# Reshaping a nanobody against Rap guanine nucleotide exchange factor 5

An aspartate stood out at this binding site, a charged side chain on a helix lined with leucines and phenylalanines. It belonged to the target, the N-terminal Ras-GEF domain of human Rap guanine nucleotide exchange factor 5.

Target sequence: DRYVVVSGTPEKILEHLLNDLHLEEVQDKETETLLDDFLLTYTVFMTTDDLCQALLRHYSAKKYQGKEENSDVPRRKRKVLHLVSQWIALYKDWLPEDEHSKMFLKTIYRNVLDDVYEYPILEKELKEFQKILG

Starting nanobody: EVQLVESGGGVVQPGGSLRLSCAASGFPFSKSSLYWYRQAAGIERELIASIFFKGVAAYVDSVKGRFTISRDNSENTMYLQMNSLRAEDTGLYYCAKLNSSFRRSRAPNLGDLAVWGQGTLVTVSS

This is the structural model for those sequences.
């Protein structure tokens, strides 16, 4: 018998989600299901503020996992922004009204505006965010 | 057809342990996320633990550290090891799978998305 027991921290789930996303490829249905399941259930396991803080940490991370692992900072930022866009789409009726998530969205949008000068590849995500935030 | 069958419930004293099983069929088990819910009398079902298809688990605070969710993909079975049981853990325990066909335009009620088993009763009595 094989048993998989992993720590129950929501941040480890988020880390797996971000590692598994493939922005330039067709996502397999298992990855889309994992993302949907996480976004549907996270409110049971963590506060919205906890998720906001975790997403901001991942967006701003400067650490690289060695030279053999891609040290592609802009690719990591794009993955976080993709997850945020799915999150907004799912909860558009209340997410912009929550004070913690509203401040987070303003903060990450400001960060993307600043980052586009260094990482022009983020322009696509900036445009998508501008549409969502209006 | 998706089928989920819970077993392993029973009567136990506070501080005791039980291991619940959820036998699954009718879907690609190894590629699915699965959930444990519980329902105390007069209360709606509450999600208490999740195990994602890559084996990452999440727990609500009230069971974290006492309960361990796991899966055996070769047996199409999910487990819930419950230790240090308390009176408030009494209830019906359900395994569940979410229906992945929902629309992304808004968050649906989780209970409406779930495919449920029949439940197994856990009674913790002093």
């Amino acid at each position: 018998d094989r048993y998989v027991v992993v720590s129950g921290t929501p941040e480890k789930i988020l880390e797996h989600l971000l590692n598994d996303l493939h922005l330039e490829e067709v996502q397999d249905k298992e990855t889309e299901t994992l993302l949907d399941d996480f976004l549907l259930t996270y409110t049971v396991f963590m506060t919205t503020d906890d998720l906001c803080q975790a997403l901001l940490r991942h967006y701003s991370a400067k650490k690289y996992q060695g030279k053999e692992e891609n040290s592609d900072v802009p690719r990591r930022k794009r993955k976080v922004l993709h997850l945020v866009s799915q999150w907004i789409a799912l909860y558009k009726d209340w997410l912009p009204e929550d004070e913690h998530s509203k401040m987070f969205l303003k903060t990450i949008y400001r960060n993307v505006l600043d980052d586009v000068y260094e990482y022009p590849i983020l322009e696509k995500e900036l445009k998508e965010f501008q549409k969502i935030l209006g | 057809e998706v089928q989920l069958v819970e077993s392993g419930g029973g009567v136990v004293q506070p501080g005791g342990s039980l291991r619940l099983s959820c036998a699954a069929s009718g879907f690609p088990f190894s590629k699915s996320s699965l959930y444990w819910y519980r329902q105390a009398a007069g209360i709606e079902r509450e999600l208490i633990a999740s195990i994602f298809f890559k084996g990452v688990a999440a727990y609500v605070d009230s069971v974290k550290g006492r309960f361990t969710i796991s899966r055996d993909n070769s047996e199409n079975t999910m487990y819930l090891q419950m230790n240090s049981l308390r009176a408030e853990d009494t209830g019906l325990y359900y395994c569940a799978k979410l229906n992945s066909s929902f629309r992304r335009s808004r968050a649906p009620n989780l209970g409406d998305l779930a495919v449920w088993g029949q439940g197994t009763l856990v009674t913790v009595s002093s």

Residues were numbered sequentially along each chain, without an antibody scheme. The aspartate, target D37, faced the binder's CDR1 loop, while CDR2 covered target I13, L34 and F38, and CDR3 reached target L40 and L90. Every structure and effect described here came from a computed assessment of a predicted interface, not from measurement. Each variant was made from the parent sequence, meaning the best design up to that point.

1. A57P replaced a CDR2 alanine whose backbone hydrogen-bonded to that of target G8. The modelled interface was about as good as before, and the parent sequence stayed. The binder shifted, with its P57 resting on target T9 and its F52 reaching target H16 and L17. Proline has no amide hydrogen to donate, but the new packing may have offset the lost bond.

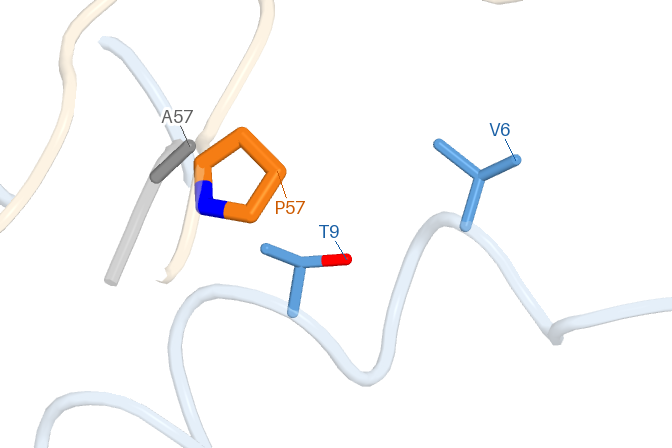
A57P beside target V6 and T9, with the old side chain gray, the new one orange and target residues blue. Only one of the repeated predictions is pictured each time, with dashes for its possible hydrogen bonds; the discussion ignores those that don't recur across predictions.

2. A58H+L98M+F102K altered the binder's contacts with target F45 (from A58), D37 (from L98), and D36, L40 and L90 (from F102). Predicted stability hardly moved, and the set was dropped. In a shifted pose, binder H58 still met target F45, M98 met target T41, and K102 retained only target L90. Gains and losses may have cancelled.

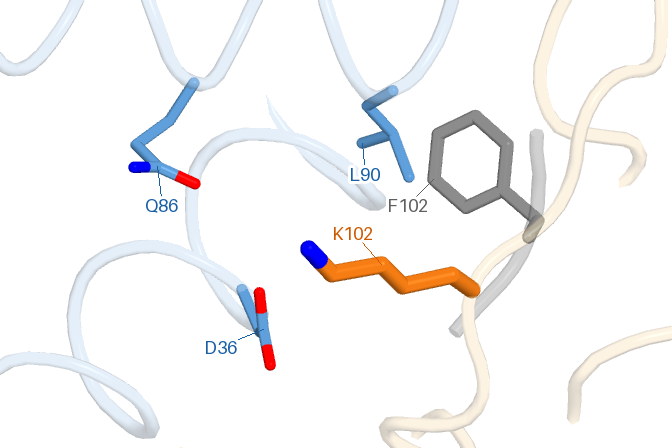
F102K near target D36, Q86 and L90, with the old binder laid onto the new pose.

3. K31H+F102K+S105Y changed CDR1's salt bridge to target E30, the CDR3 phenylalanine over target D36, L40 and L90, and a serine that grazed target A89, L90 and K92. The modelled interface held level, so nothing was carried forward. Binder H31 lay against target E30 and K102 made little contact, while Y105 covered target L40, L90 and Y91. The tyrosine possibly stood in for the missing aromatic ring.

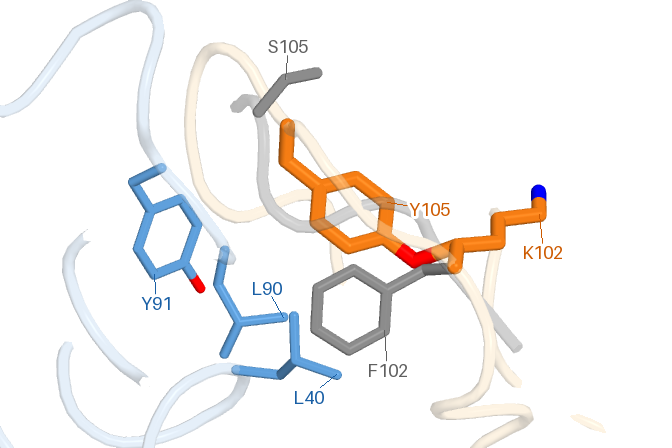
S105Y and F102K near target L40, L90 and Y91, with the old binder superimposed on the new pose.

4. S100A removed the hydroxyl from a CDR3 serine that only brushed target T33. It was predicted to destabilize the complex and was discarded. No reliable pose emerged, and so faint a contact did not explain the loss, although the hydroxyl might have helped shape the loop.

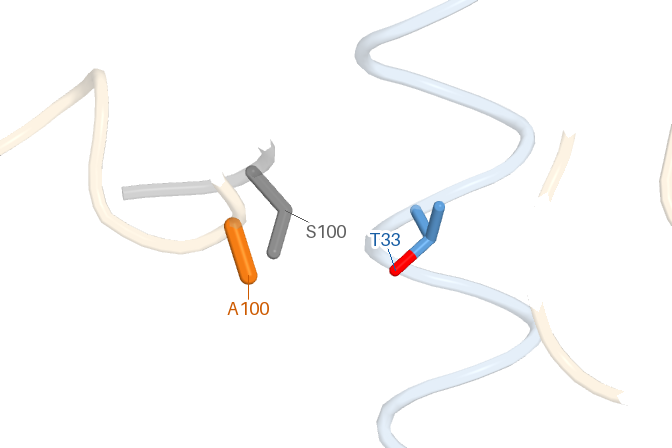
S100A beside target T33.

5. F52G took away the CDR2 ring that lay against target I13, L34 and F38. The modelled interface deteriorated sharply, leaving the parent sequence in place. The binder could no longer be positioned with confidence. Glycine probably left this hydrophobic patch uncovered and made the loop more flexible.

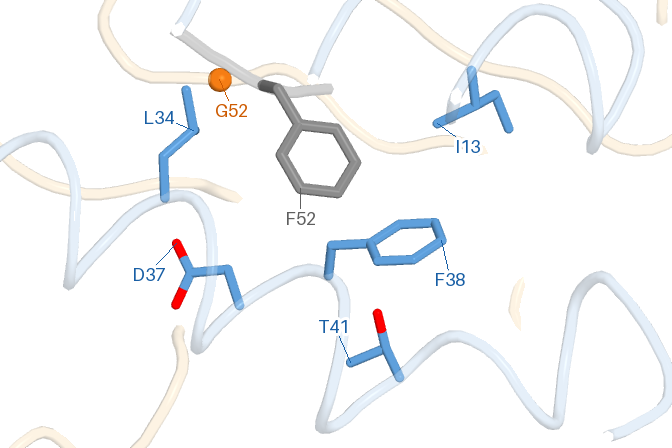
F52G with target I13, L34, D37, F38 and T41.

6. S50Y enlarged a CDR2 serine that touched target F45. The modelled interface probably deteriorated, and the serine was retained. With no dependable pose to inspect, crowding by the much larger tyrosine was only a plausible guess.

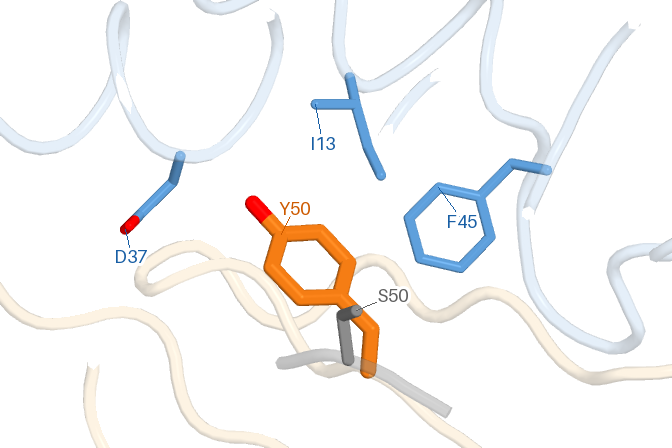
S50Y with target I13, D37 and F45.

7. F102W enlarged the CDR3 ring that covered target D36, L40 and L90. This substitution was predicted to stabilize the complex and entered the parent sequence. Binder W102 packed against target L40, and its neighbour R103 gained a hydrogen bond to target Q86. The indole itself found no new partners, so the benefit may have come from how the loop settled.

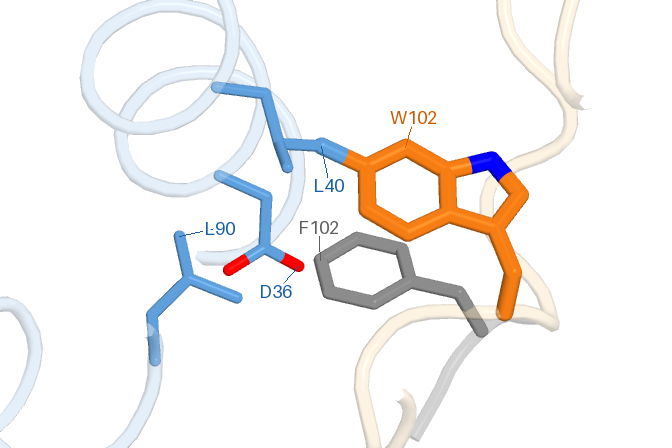
F102W with target D36, L40 and L90.

8. Y35R put a positive charge in place of the CDR1 tyrosine lying against target D37 and T41. The modelled interface deteriorated, and the variant was set aside. Binder R35 formed a salt bridge with target D37, but the pose moved, separating binder F52 from target I13 and breaking the bridge from binder K54 to target D20. The new charge pair apparently could not repay that disruption.

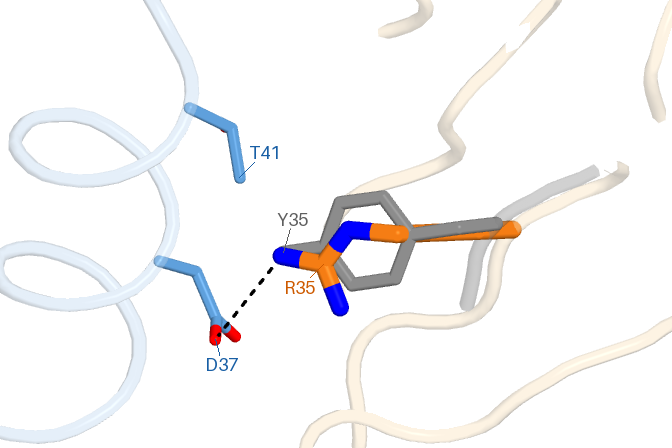
Y35R beside target D37 and T41.

9. A57V added a branched side chain where the binder's backbone bonded to target G8. Predicted stability was essentially unchanged, and alanine stayed. Valine kept that bond, added another to the backbone of target V6, and touched target V5 and S7. Losing the contact of binder F52 with target I13 and the salt bridge to target D20 may have balanced these gains.

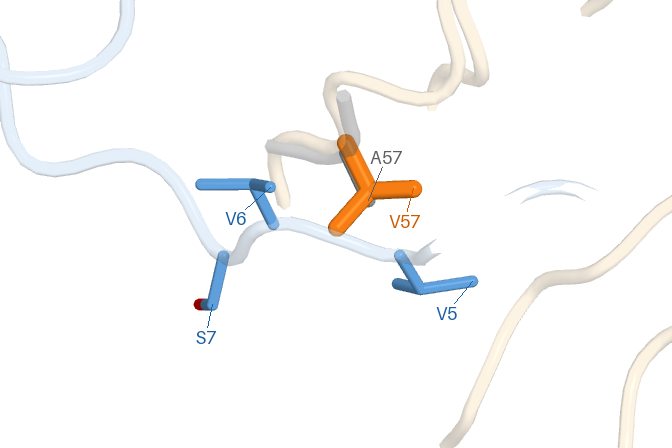
A57V with target V5, V6 and S7.

10. F52W+K54E enlarged the CDR2 ring on target I13, L34 and F38, and reversed the charge of a lysine that touched target H16 and paired with target D20. The pair was predicted to destabilize the complex severely and was rejected. No trustworthy pose remained. Repulsion from target D20 or a poorly accommodated indole could have contributed, but neither was tested alone.

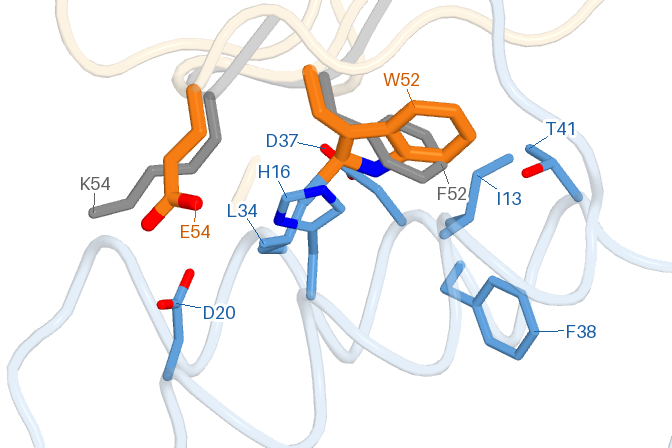
F52W and K54E among target I13, H16, D20, L34, D37, F38 and T41.

11. A57L+R106K changed the CDR2 alanine bonded to the backbone of target G8 and a CDR3 arginine that formed a salt bridge with target D93. A large deterioration of the modelled interface followed, and neither substitution was kept. The binder's placement became uncertain. Leucine may have been too bulky, or lysine a poor replacement for arginine's broad charged group.

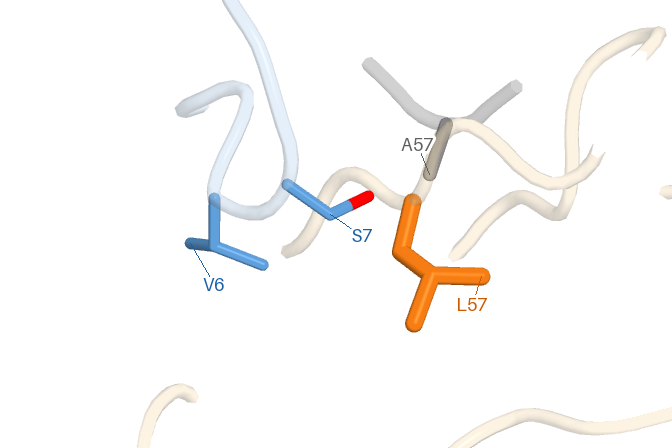
A57L beside target V6 and S7.

12. K31N shortened and neutralized the CDR1 lysine resting on target E30. It was predicted to destabilize the complex, so lysine remained. Asparagine still touched target E30 and even hydrogen-bonded to it, while binder R103 lost its bond to target Q86. The local contacts did not explain the result, and lost charge was a doubtful answer because variant 3 had tolerated histidine here.

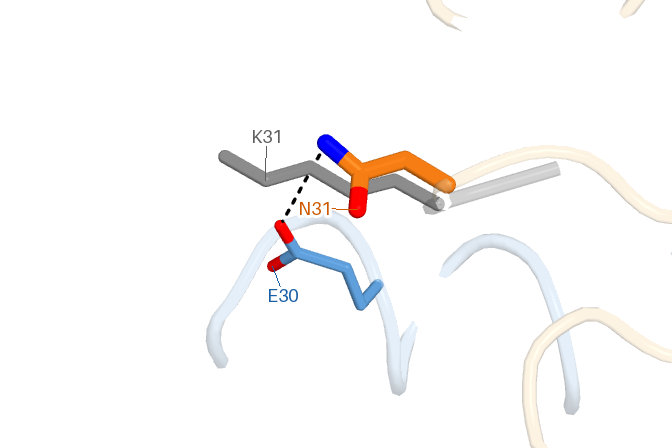
K31N beside target E30.

13. K31R+F52W+P108R changed the binder's lysine on target E30, its ring on target I13, L34 and F38, and a CDR3 proline that skimmed target L40. The modelled interface deteriorated, and the parent sequence stood. Binder R31 formed a salt bridge with target D28, W52 met target I13, D37 and F38, and R108 found no lasting partner. Binder W102 also left target L40, perhaps because removing the proline loosened CDR3.

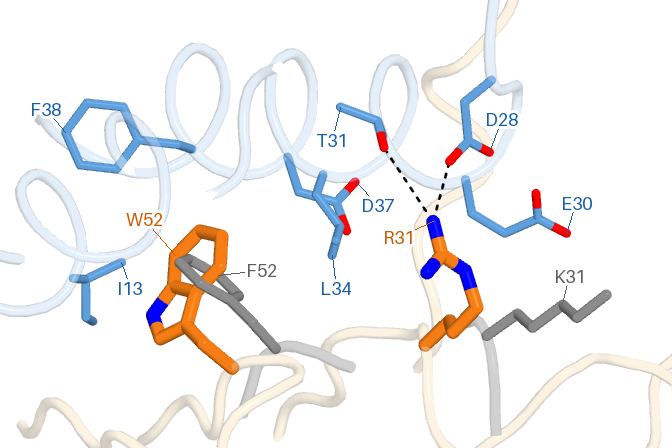
F52W and K31R with target I13, D28, E30, T31, L34, D37 and F38.

14. F52W+F53P replaced adjacent CDR2 phenylalanines, the first on target I13, L34 and F38 and the second on target L34. The modelled interface improved greatly, and both substitutions joined the parent sequence. Binder W52 spanned target I13, L17, L34, D37 and F38, while P53 kept the contact with target L34. Since tryptophan had fared poorly with other partners, the compact, rigid proline may have let it seat fully, although neither substitution was isolated.

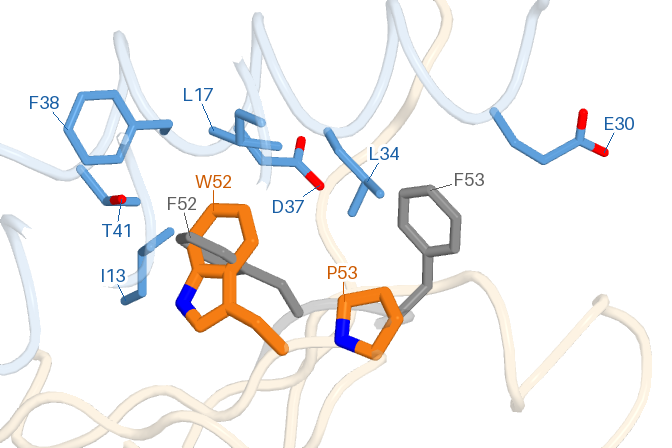
F52W and F53P with target I13, L17, E30, L34, D37, F38 and T41.

15. S33A+K54E+L98I altered the binder's serine hydrogen-bonded to target D37, its lysine on target H16 and D20, and its leucine against target D37. Predicted stability stayed much the same, and the variant was not adopted. Binder A33 touched target D37, E54 hydrogen-bonded to target H16, and I98 made only glancing contacts. Binder Y35 picked up a hydrogen bond to target D37, possibly replacing the serine's. The salt bridge to target D20 seemed dispensable in this setting.

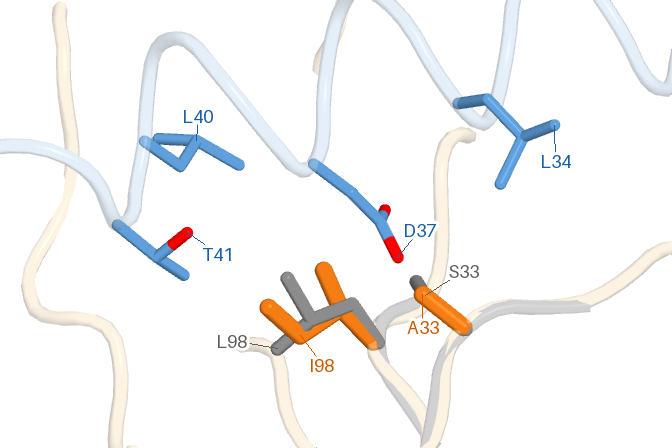
L98I and S33A with target L34, D37, L40 and T41.

16. S33A+V56I+A57G changed the same CDR1 serine on target D37, a CDR2 valine on target K12 and I13, and an alanine whose backbone bonded to target T9. Together they were predicted to stabilize the complex slightly, and all three were carried forward. Binder A33 made little contact, and Y35 again bonded to target D37. Binder I56 lay on target I13 and H16, G57 formed a backbone-to-backbone bond with target T9, and I51 and Y59 reached target V5. Glycine's flexibility may have eased CDR2 against the target's N-terminal segment.

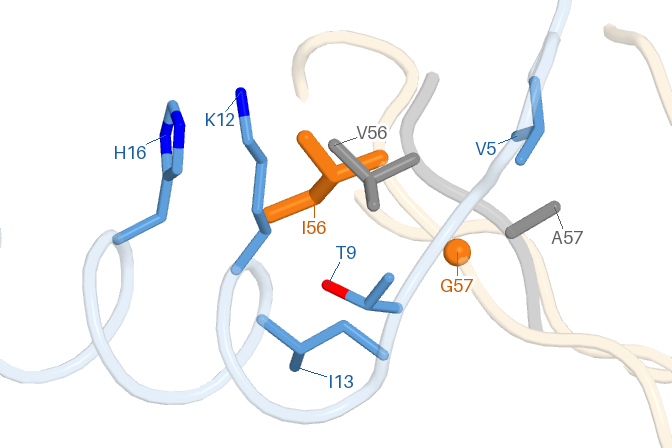
V56I and A57G with target V5, T9, K12, I13 and H16.

17. A58M+W102H replaced a CDR2 alanine on target F45 and the CDR3 tryptophan, which by then hydrogen-bonded to target D36 and covered target L40 and L90. The modelled interface deteriorated, and both were dropped. Binder M58 spread across target T9, P10, I13 and F45, but H102 held no consistent contact and W52 lost target L17. Giving up the indole probably outweighed the added packing, though methionine could also have displaced CDR2.

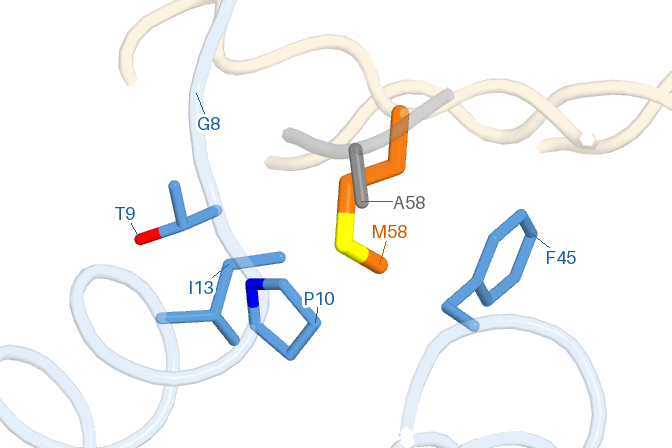
A58M with target G8, T9, P10, I13 and F45.

18. P53W+G57F put large aromatics in place of the CDR2 proline on target L34 and the glycine bonded to target T9. The variant was predicted to destabilize the complex strongly and went no further. Binder W53 reached target H16, L17, D20 and L34, and F57 met target V6 and S7. However, binder W52 lost target L17, and contacts from I51 and Y59 to target V5 disappeared. The extra bulk seemingly made its contacts at the expense of the loop's existing fit.

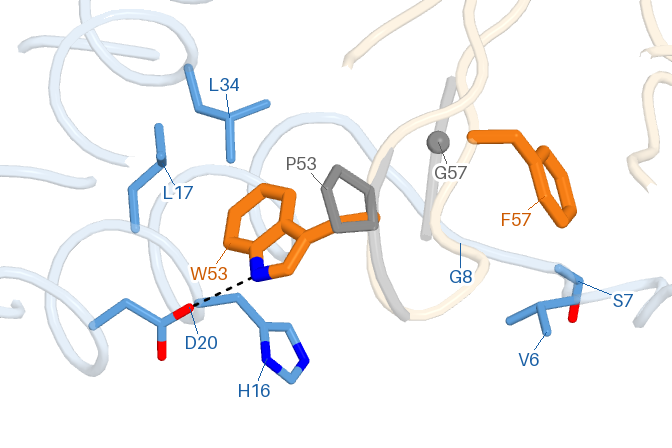
P53W and G57F with target V6, S7, G8, H16, L17, D20 and L34.

19. G55I gave a side chain to a CDR2 glycine that lightly touched target Y3, V4 and V5. The modelled interface deteriorated a little, so glycine was kept. Binder I55 leaned on target Y3 and V5, but G57 and Y59 lost their hydrogen bonds to the target backbone. A branched residue may have restricted the turn that aligned them.

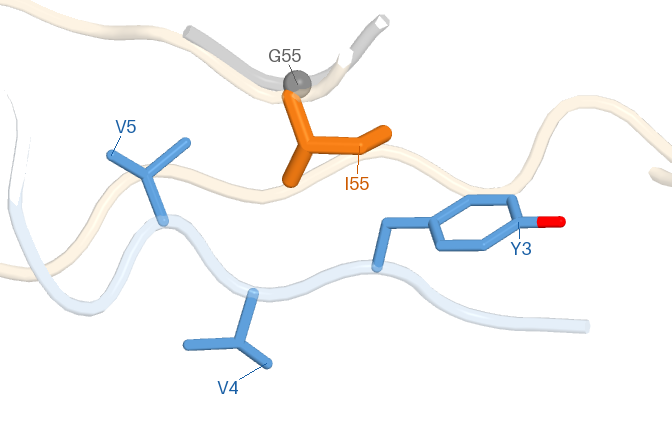
G55I with target Y3, V4 and V5.

The best design was variant 16, which carried S33A+F52W+F53P+V56I+A57G+F102W relative to the start. Its modelled interface was greatly improved over the starting one and was predicted with confidence.

Final nanobody: EVQLVESGGGVVQPGGSLRLSCAASGFPFSKSALYWYRQAAGIERELIASIWPKGIGAYVDSVKGRFTISRDNSENTMYLQMNSLRAEDTGLYYCAKLNSSWRRSRAPNLGDLAVWGQGTLVTVSS

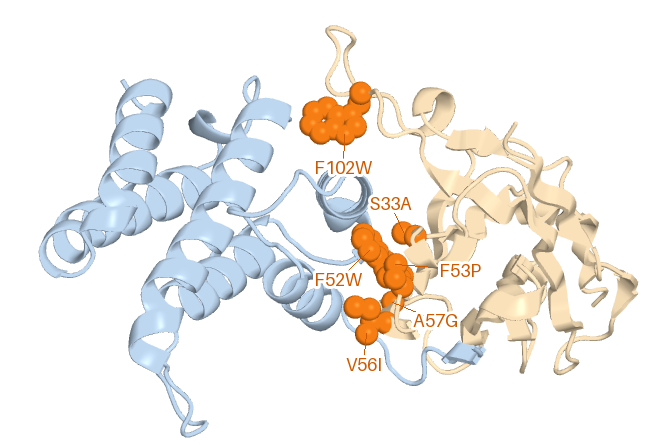
The whole final complex, with the target pale blue, the binder pale orange and the side chains that differ from the start as orange spheres.

Against this target, the predictions favored two large aromatic anchors. One was tryptophan at binder position 52, covering target I13, L17, L34 and F38, which appeared in an improved variant only alongside proline at 53. The other was tryptophan at binder position 102, over target D36, L40 and L90. Between them, target D37 was better served by tyrosine than by arginine at binder position 35. Binder L47, L98, L110 and L113 supplied hydrophobic packing around target L40 and F45, while K31, K54 and R103 faced acidic target residues at the edges.

The predictions also favored a compact CDR2, with glycines at 55 and 57 flanking isoleucine at 56. In that arrangement, binder G57 and framework residues I69, R71 and N73 formed backbone hydrogen bonds along the target's N-terminal segment. The binder changes to avoid were stripping the ring from position 52, exchanging K31 for asparagine or S100 for alanine, and probably crowding positions 50, 53, 55 or 57 with bulky side chains. New contacts tended to bring no predicted benefit when they pulled an aromatic anchor away from its hydrophobic partners.